An aspartate near the end of a helix is the most distinctive residue of this site: in the starting model it takes a salt bridge, a backbone hydrogen bond and a leucine side chain from the binder. It belongs to a zinc finger DksA/TraR C4-type domain-containing protein, and the binder is a 117-residue nanobody. Nothing here comes from the bench, as both the structures and the changes in binding are computed.

Target: MLSKEKIDFYRRKLEEEERAILKEIEEGKQKMDFGDDVDSFEEEADEAEEESTRLGIDAVLTERLNHIRIALGKIQDGTYGTCAKCGAEIEEEVLNVAPESDFCRTCKAKEQKPSAK

Starting nanobody: EVQLVESGGGLVQTGGSLRLSCTASGSITSFSFMGWYRQVPGTQYELVAGIWPDGKTRYEDSVKGRFTISRDNAKNTLYLQMNSLKPEDTGMYYCAGRHFNEPVLSWGQGTQVTVSS

Folding the sequences together gives this model.
Amino acid sequence: MLSKEKIDFYRRKLEEEERAILKEIEEGKQKMDFGDDVDSFEEEADEAEEESTRLGIDAVLTERLNHIRIALGKIQDGTYGTCAKCGAEIEEEVLNVAPESDFCRTCKAKEQKPSAK
Amino acid sequence: EVQLVESGGGLVQTGGSLRLSCTASGSITSFSFMGWYRQVPGTQYELVAGIWPDGKTRYEDSVKGRFTISRDNAKNTLYLQMNSLKPEDTGMYYCAGRHFNEPVLSWGQGTQVTVSS
């Protein structure tokens, strides 16, 4: 069971990460805007590849943002730090690395693990 | 979107029992968490009892041994058996669930529980 102080610590980290991801997404949109002060000839040659790369980055950032928002929602509803599968407490070692984690170590290992005989 | 409808609230004397039911309009196996929340007037919502997909349950300390959460997946129904009721258990009781990959709970409308001295 996490103390109120630790929950506040993870809340602040989650909020910081949320702000950083939102800023990164917004900056990516501005870079897609065609400006006269950008080299238009070279832009045309690389535009399709750059767009494909940016769409992939946005998908990854959006997925991370969703997990962060789920974790913040759990703080609000009193279930933060509980595994979404088994309800066990998620290890603090996991939360220290990734406060948006939804699964305990055991449930993560069960997802798809090669044989360990 | 799955709708949740609570029933079973009412007026009961101290020491009495009530059974709350929460019927979902769709499959409750789509939830990564289901629980019962209560609100005493002038206070925040508090998680009373929760149940996770693997069947793990958690209870707020003041209701342990008196309340039992359970579910019937075939009937898409969540239950809260409340025994040995006390006046401090008085409040509006809400069924709630979080879908996998969703940041916020889906809430029912609530059912009033009133425990007289």

Numbering runs sequentially along each chain, without an antibody scheme. That aspartate is the target's D77, met by the nanobody's R98, Y37 and L105. On one side of it, CDR3 reaches along the target helix to N66, R69 and I70. On the other, CDR1 and CDR2 cover the target loop running from T79 to G87. Each round mutates the current lead, which at first is the starting nanobody.

## Round 1: E102D and L105W

Both mutations are in CDR3, where E102 grazes the target's I70 and L105 rests against its D77. The variant is expected to be a much weaker binder and is dropped. It has no reliable docked position, so there are no new contacts to read. Tryptophan may be too bulky beside D77, though the shortened acid could also contribute.

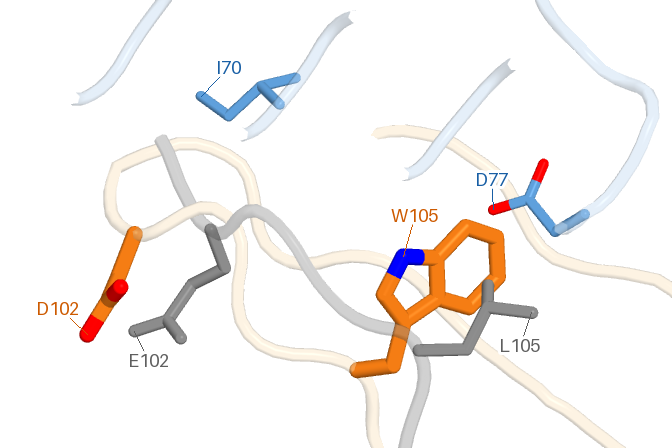
L105W and E102D near target I70 and D77, overlaid on the earlier pose, with old side chains gray, new ones orange and target residues blue. These views use one predicted model apiece and draw its polar contacts as dashes; the text follows the consensus of the predictions, so the two can differ.

## Round 2: F100Y and L105H

In CDR3, F100 makes only glancing contact with the target's A84, while L105 lies against D77. Together these mutations are predicted to destabilize the complex severely, and the current lead stays. Again the model cannot place the nanobody with confidence. Both replacements put polar groups on previously nonpolar side chains, which can be costly if they are buried without partners.

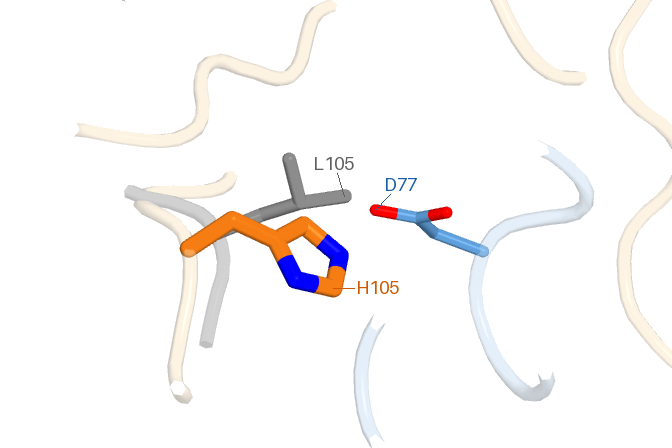
L105H beside the target's D77.

## Round 3: N101G and V104L

The backbone of CDR3 residue N101 hydrogen-bonds to the target's N66, and V104 has no consistent contact. This pair is expected to give a stronger binder, and it becomes the current lead. G101 keeps the hydrogen bond, which needs no side chain, and L104 just reaches the target's Q76. Glycine may let the loop turn more comfortably, or leucine may add a little surface; the round cannot separate them.

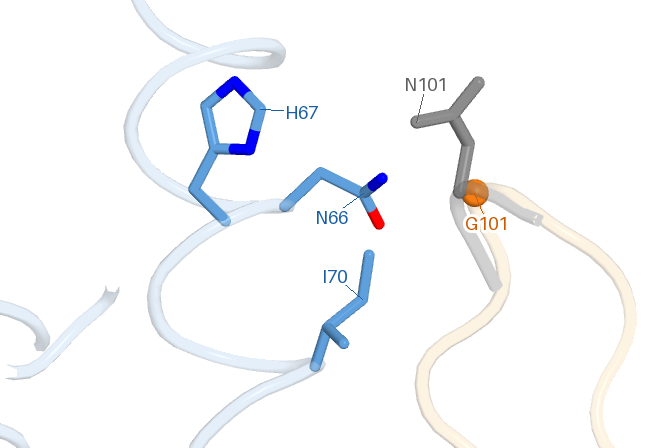
N101G with target residues N66, H67 and I70.

## Round 4: S32R and F100L

S32 in CDR1 and F100 in CDR3 each brush the target's A84. The prediction is a heavily destabilized complex, so neither mutation is kept. No dependable pose emerges. Arginine brings bulk and positive charge near the target's K85, while leucine gives up an aromatic face, and either might be responsible.

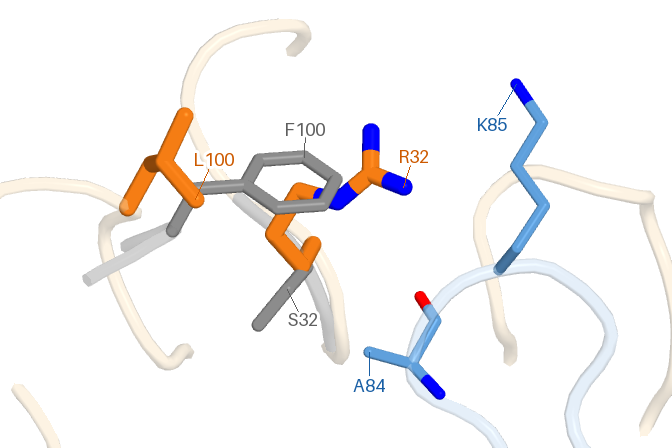
F100L and S32R near target A84 and K85, overlaid on the earlier pose.

## Round 5: E102W

Here CDR3's E102, which only skims the target's I70, changes alone. The result is expected to be a weaker binder, and glutamate stays. W102 touches I70 just as lightly, so the contacts do not explain the loss. Possibly the position is mostly exposed to water, where a charge is more at home than a large ring.

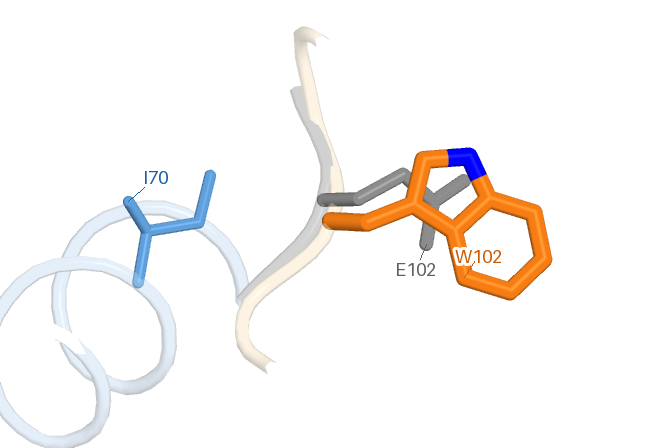
E102W next to the target's I70.

## Round 6: G101M and P103H

G101 makes the backbone hydrogen bond to the target's N66, and P103 sits against its R69 and I70. Replacing both is predicted to destabilize the complex greatly, and the variant is set aside. M101 now leans on the target's H67 and I70 but loses the hydrogen bond, while H103 touches the same residues as proline. Glycine and proline both strongly influence backbone shape, so the extra packing may come at the price of a distorted CDR3.

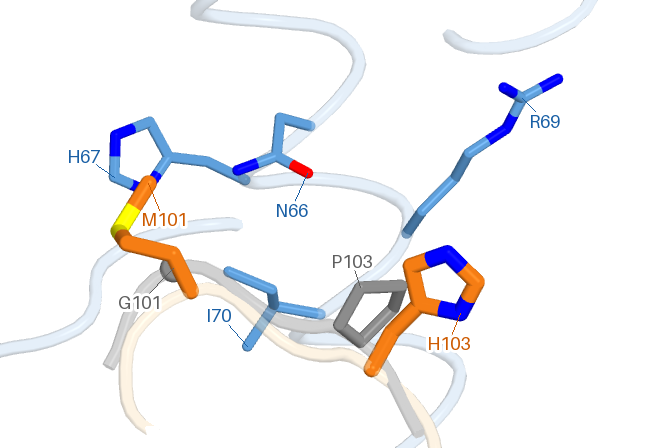
P103H and G101M against target N66, H67, R69 and I70.

## Round 7: R58K and L105N

R58 in CDR2 lightly touches the target's M1 and T82, and L105 covers D77. A much weaker binder is expected, leaving the current lead unchanged. K58 settles against M1, but N105 has no lasting contact, and the nanobody's W52 loses the contact it has with target C86 in the current lead. A shorter, polar side chain at 105 plausibly uncovers D77 and lets the binder shift, although the lysine's role is unresolved.

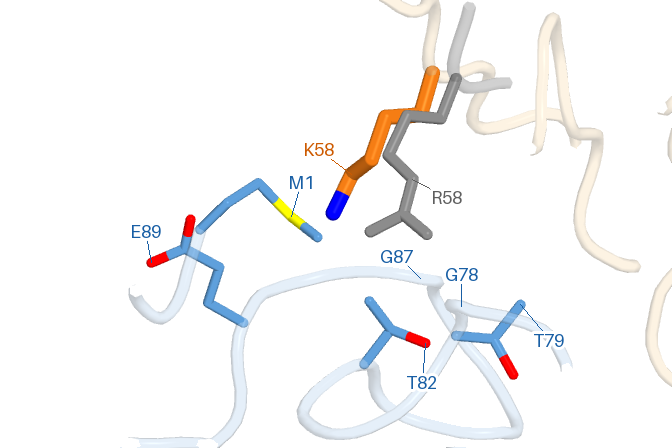
R58K with nearby target residues including M1, T79, T82 and E89.

## Round 8: R58I

This time R58, with its light contacts to target M1 and T82, is mutated alone. Predicted stability is essentially unchanged, and the mutation is not carried forward. I58 makes no regular contact, while elsewhere S32 gains a hydrogen bond to the target's A84 backbone and F100 packs against A84. The arginine seems dispensable, which points suspicion in round 7 toward L105N without proving the case.

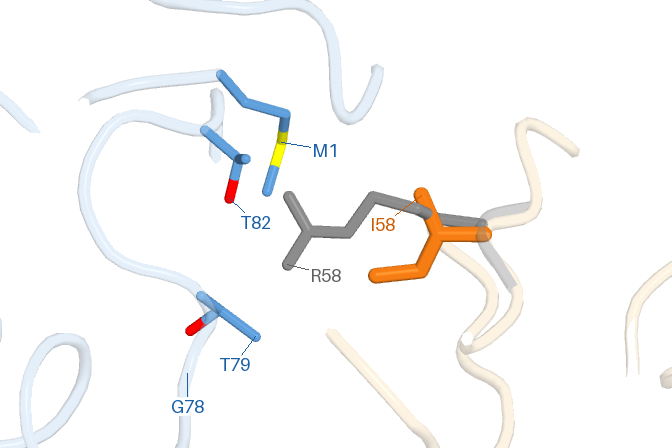
R58I near target M1, G78, T79 and T82.

## Round 9: S32T and P103T

S32 in CDR1 is at the edge of the target's A84, and P103 in CDR3 lies on R69 and I70. The double threonine variant is predicted to destabilize the complex sharply and is discarded. T32 no longer reaches A84. T103 keeps proline's partners, yet the nanobody's G101 loses its hydrogen bond to target N66. That bond also disappears in round 6, suggesting that proline holds the neighboring backbone in place, though both rounds include another mutation.

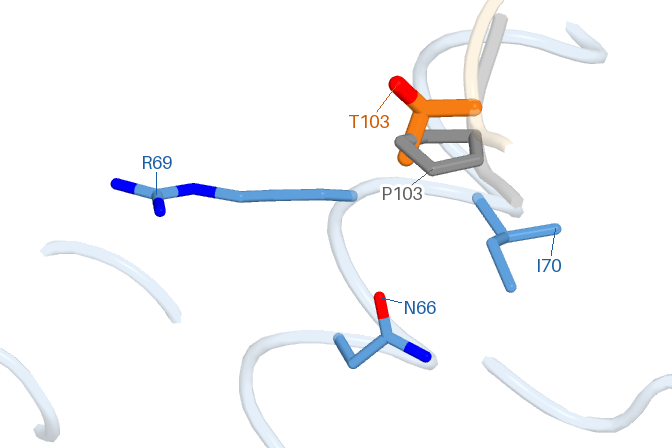
P103T with target residues N66, R69 and I70.

## Round 10: R58M and L105Y

The old contacts are R58's slight ones with target M1 and T82, and L105's with D77. This variant is expected to bind far more weakly, so the current lead holds. The model finds no convincing arrangement for the complex. Since position 58 tolerates isoleucine, tyrosine at 105 is the likelier cause, perhaps because its long ring does not fit against D77.

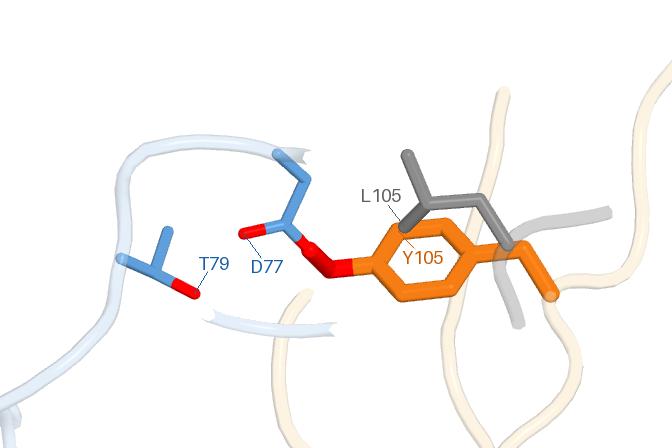
L105Y near the target's D77 and T79.

## Round 11: F33M

The ring of F33 in CDR1 lies against the target's T79. Methionine here is predicted to destabilize the complex, and phenylalanine is retained. M33 makes only marginal contact with T79. Both residues are hydrophobic, so shape is the probable difference: a flat, rigid ring covers the threonine better than a flexible chain does.

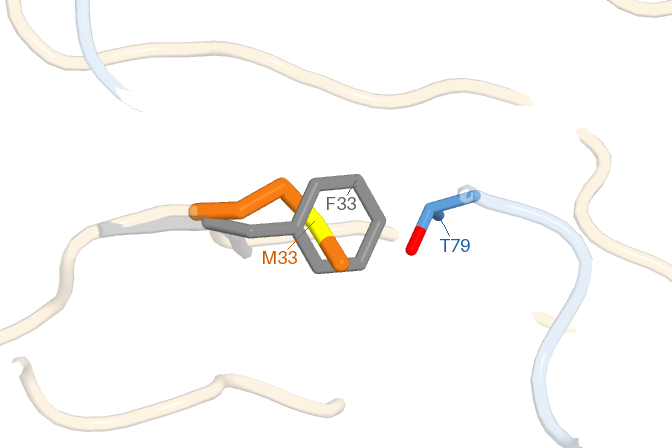
F33M beside the target's T79.

## Round 12: W52L

In the current lead, CDR2's W52 spreads over target T82, A84, C86 and G87 and hydrogen-bonds to the C83 backbone. With leucine, the nanobody is expected to be a far weaker binder, and the mutation is rejected. No trustworthy pose remains. Leucine is still hydrophobic, but it lacks the indole's breadth and its NH donor, and this backbone-rich loop probably benefits from both.

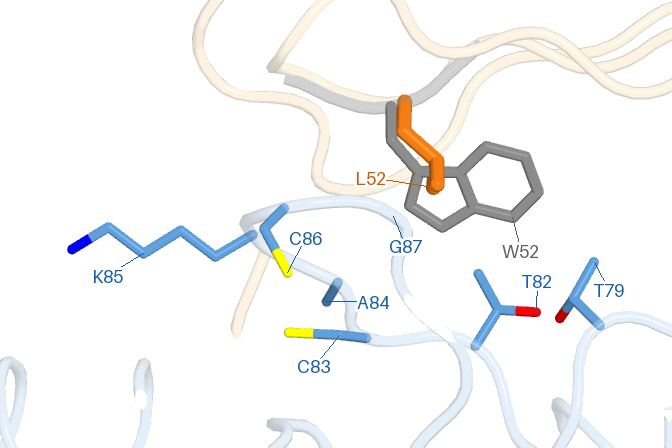
W52L at the target loop, including T82, C83, A84, C86 and G87.

## Round 13: F33T and P53A

F33 in CDR1 covers the target's T79, and P53 in CDR2 rests on its K85. A large destabilization is predicted, so both original residues stay. The binder's placement becomes uncertain. Losing the F33 ring is already costly in round 11, and alanine may also loosen the CDR2 turn, but proline's share cannot be isolated.

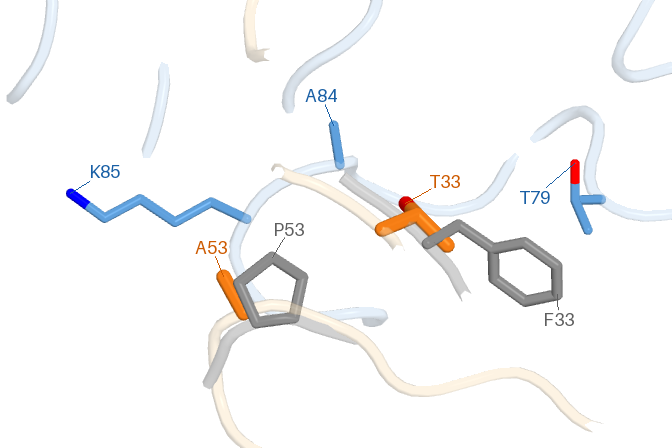
P53A and F33T near target T79, A84 and K85.

## Round 14: D54E and H99L

D54 in CDR2 forms a backbone-to-backbone hydrogen bond with the target's K85 and packs against K85 and C86. H99 in CDR3 has no consistent target contact. The pair is predicted to stabilize the complex, and both mutations enter the current lead. E54 has the same partners as aspartate and L99 still makes no regular contact, so the contacts leave the gain unexplained. The longer acid might better approach nearby target lysines, or leucine might support CDR3 from within.

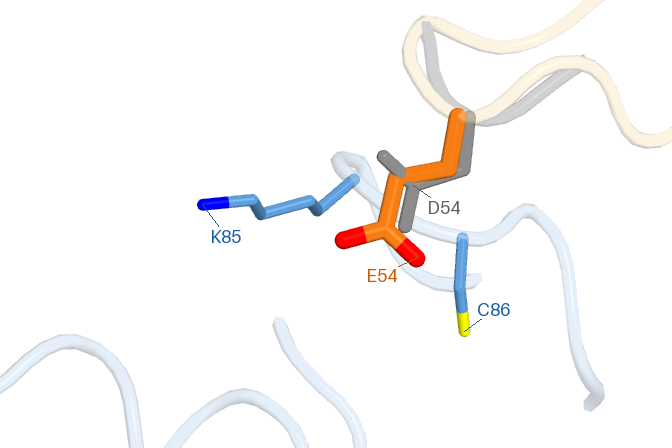
D54E with the target's K85 and C86.

## Round 15: F100W

F100 in CDR3 has only a faint contact with the target's A84. The tryptophan variant is expected to be a stronger binder and takes over as the current lead. W100 packs properly against A84 and also reaches the target's F103. The larger ring appears to span a hydrophobic patch that phenylalanine only approaches. This fits the losses with leucine and tyrosine, neither of which is as broad, although those came with other mutations.

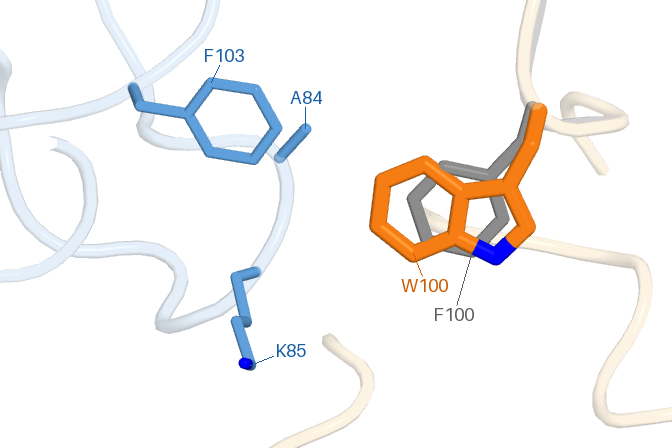
F100W with target residues A84, K85 and F103.

## Round 16: E54D

This mutation restores the original aspartate in CDR2, where E54 hydrogen-bonds to the target's K85 backbone and packs against K85 and C86. The reversal is predicted to destabilize the complex, so E54 stays. D54 makes the same contacts, which therefore offer no explanation; glutamate's longer reach toward target K85 or K110 is one possibility. The comparison does show that glutamate is favored in this background, while the contribution of H99L remains unknown.

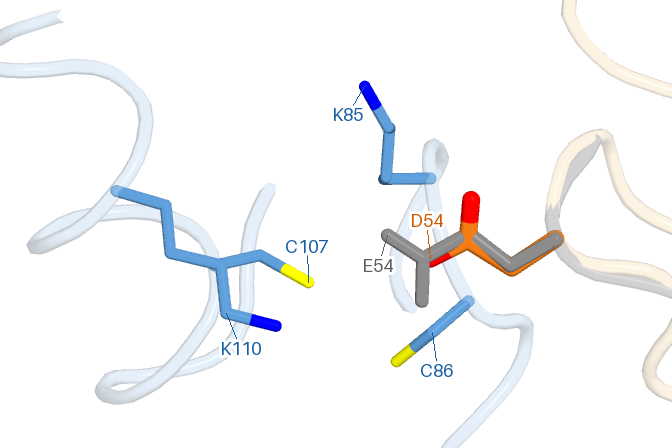
E54D with target residues K85, C86, C107 and K110.

## Round 17: W52T and R98H

W52 covers the target loop from T82 to G87 and hydrogen-bonds to the C83 backbone. R98 in CDR3 forms the salt bridge with target D77, hydrogen-bonds to T79 and lies along K74. The expected result is a much weaker binder, and it goes no further. The model gives no credible docking. Histidine is shorter than arginine and mostly uncharged, so it is unlikely to keep the salt bridge, but round 12 suggests that losing W52 could be enough alone.

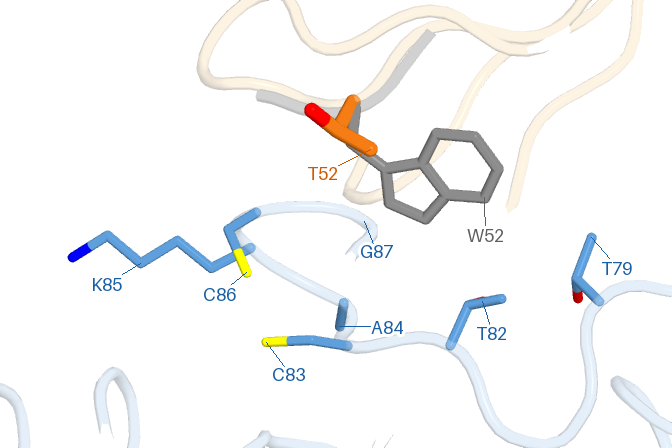
W52T at the target loop, including T82, C83, A84 and C86, overlaid on the earlier pose.

## Round 18: W52S

W52 now changes by itself, from the same seat on target T82, A84, C86 and G87, with its hydrogen bond to C83. Serine is predicted to destabilize the complex drastically, and tryptophan remains. S52 hydrogen-bonds to the target's C86 backbone and the nanobody's P53 picks up contact with A84, but the broad packing is gone. A replacement hydrogen bond apparently cannot make up for the lost ring.

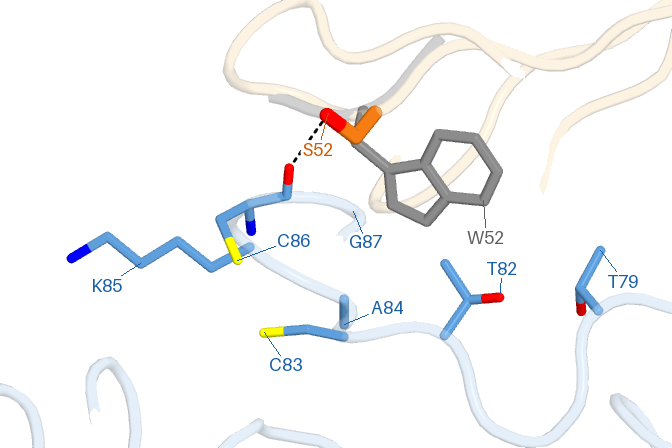
W52S at the target loop, including T82, C83, A84, C86 and G87.

## What this target wants

The best design is the current lead from round 15, carrying D54E, H99L, F100W, N101G and V104L. It is expected to be a far stronger binder than the starting nanobody, and its interface is modelled with confidence.

Final nanobody: EVQLVESGGGLVQTGGSLRLSCTASGSITSFSFMGWYRQVPGTQYELVAGIWPEGKTRYEDSVKGRFTISRDNAKNTLYLQMNSLKPEDTGMYYCAGRLWGEPLLSWGQGTQVTVSS

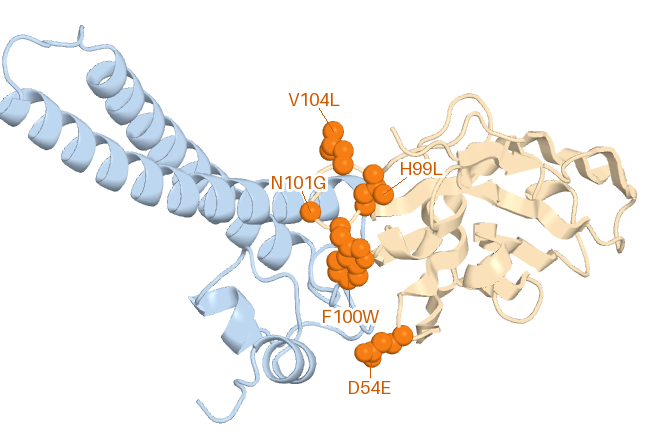
The whole final complex, with the target pale blue, the binder pale orange and side chains that differ from the start shown as orange spheres.

The predictions favor broad aromatic side chains against the target's loops: W52 across T82 to G87, W100 on A84 and F103, and F33 on T79. Each is supported by a single mutation. Beside them, the binder's P53, E54 and K56 follow the target from K85 to A88, with glutamate preferred over aspartate at 54.

Around the target's D77, the favored design keeps R98 for the salt bridge, Y37 for the backbone hydrogen bond and a medium-sized, nonpolar L105. The evidence here is less direct, since Y37 is never mutated and the other two change only in pairs. Along the helix, G101 and P103 appear to shape CDR3 so that its backbone meets N66 while the proline rests on R69 and I70.

The predictions argue against shrinking W52, removing the F33 ring or putting tryptophan at 102. More tentatively, they disfavor aromatic or polar replacements for L105 and the loss of P103. Position 58 looks more forgiving, since isoleucine there leaves predicted binding about the same.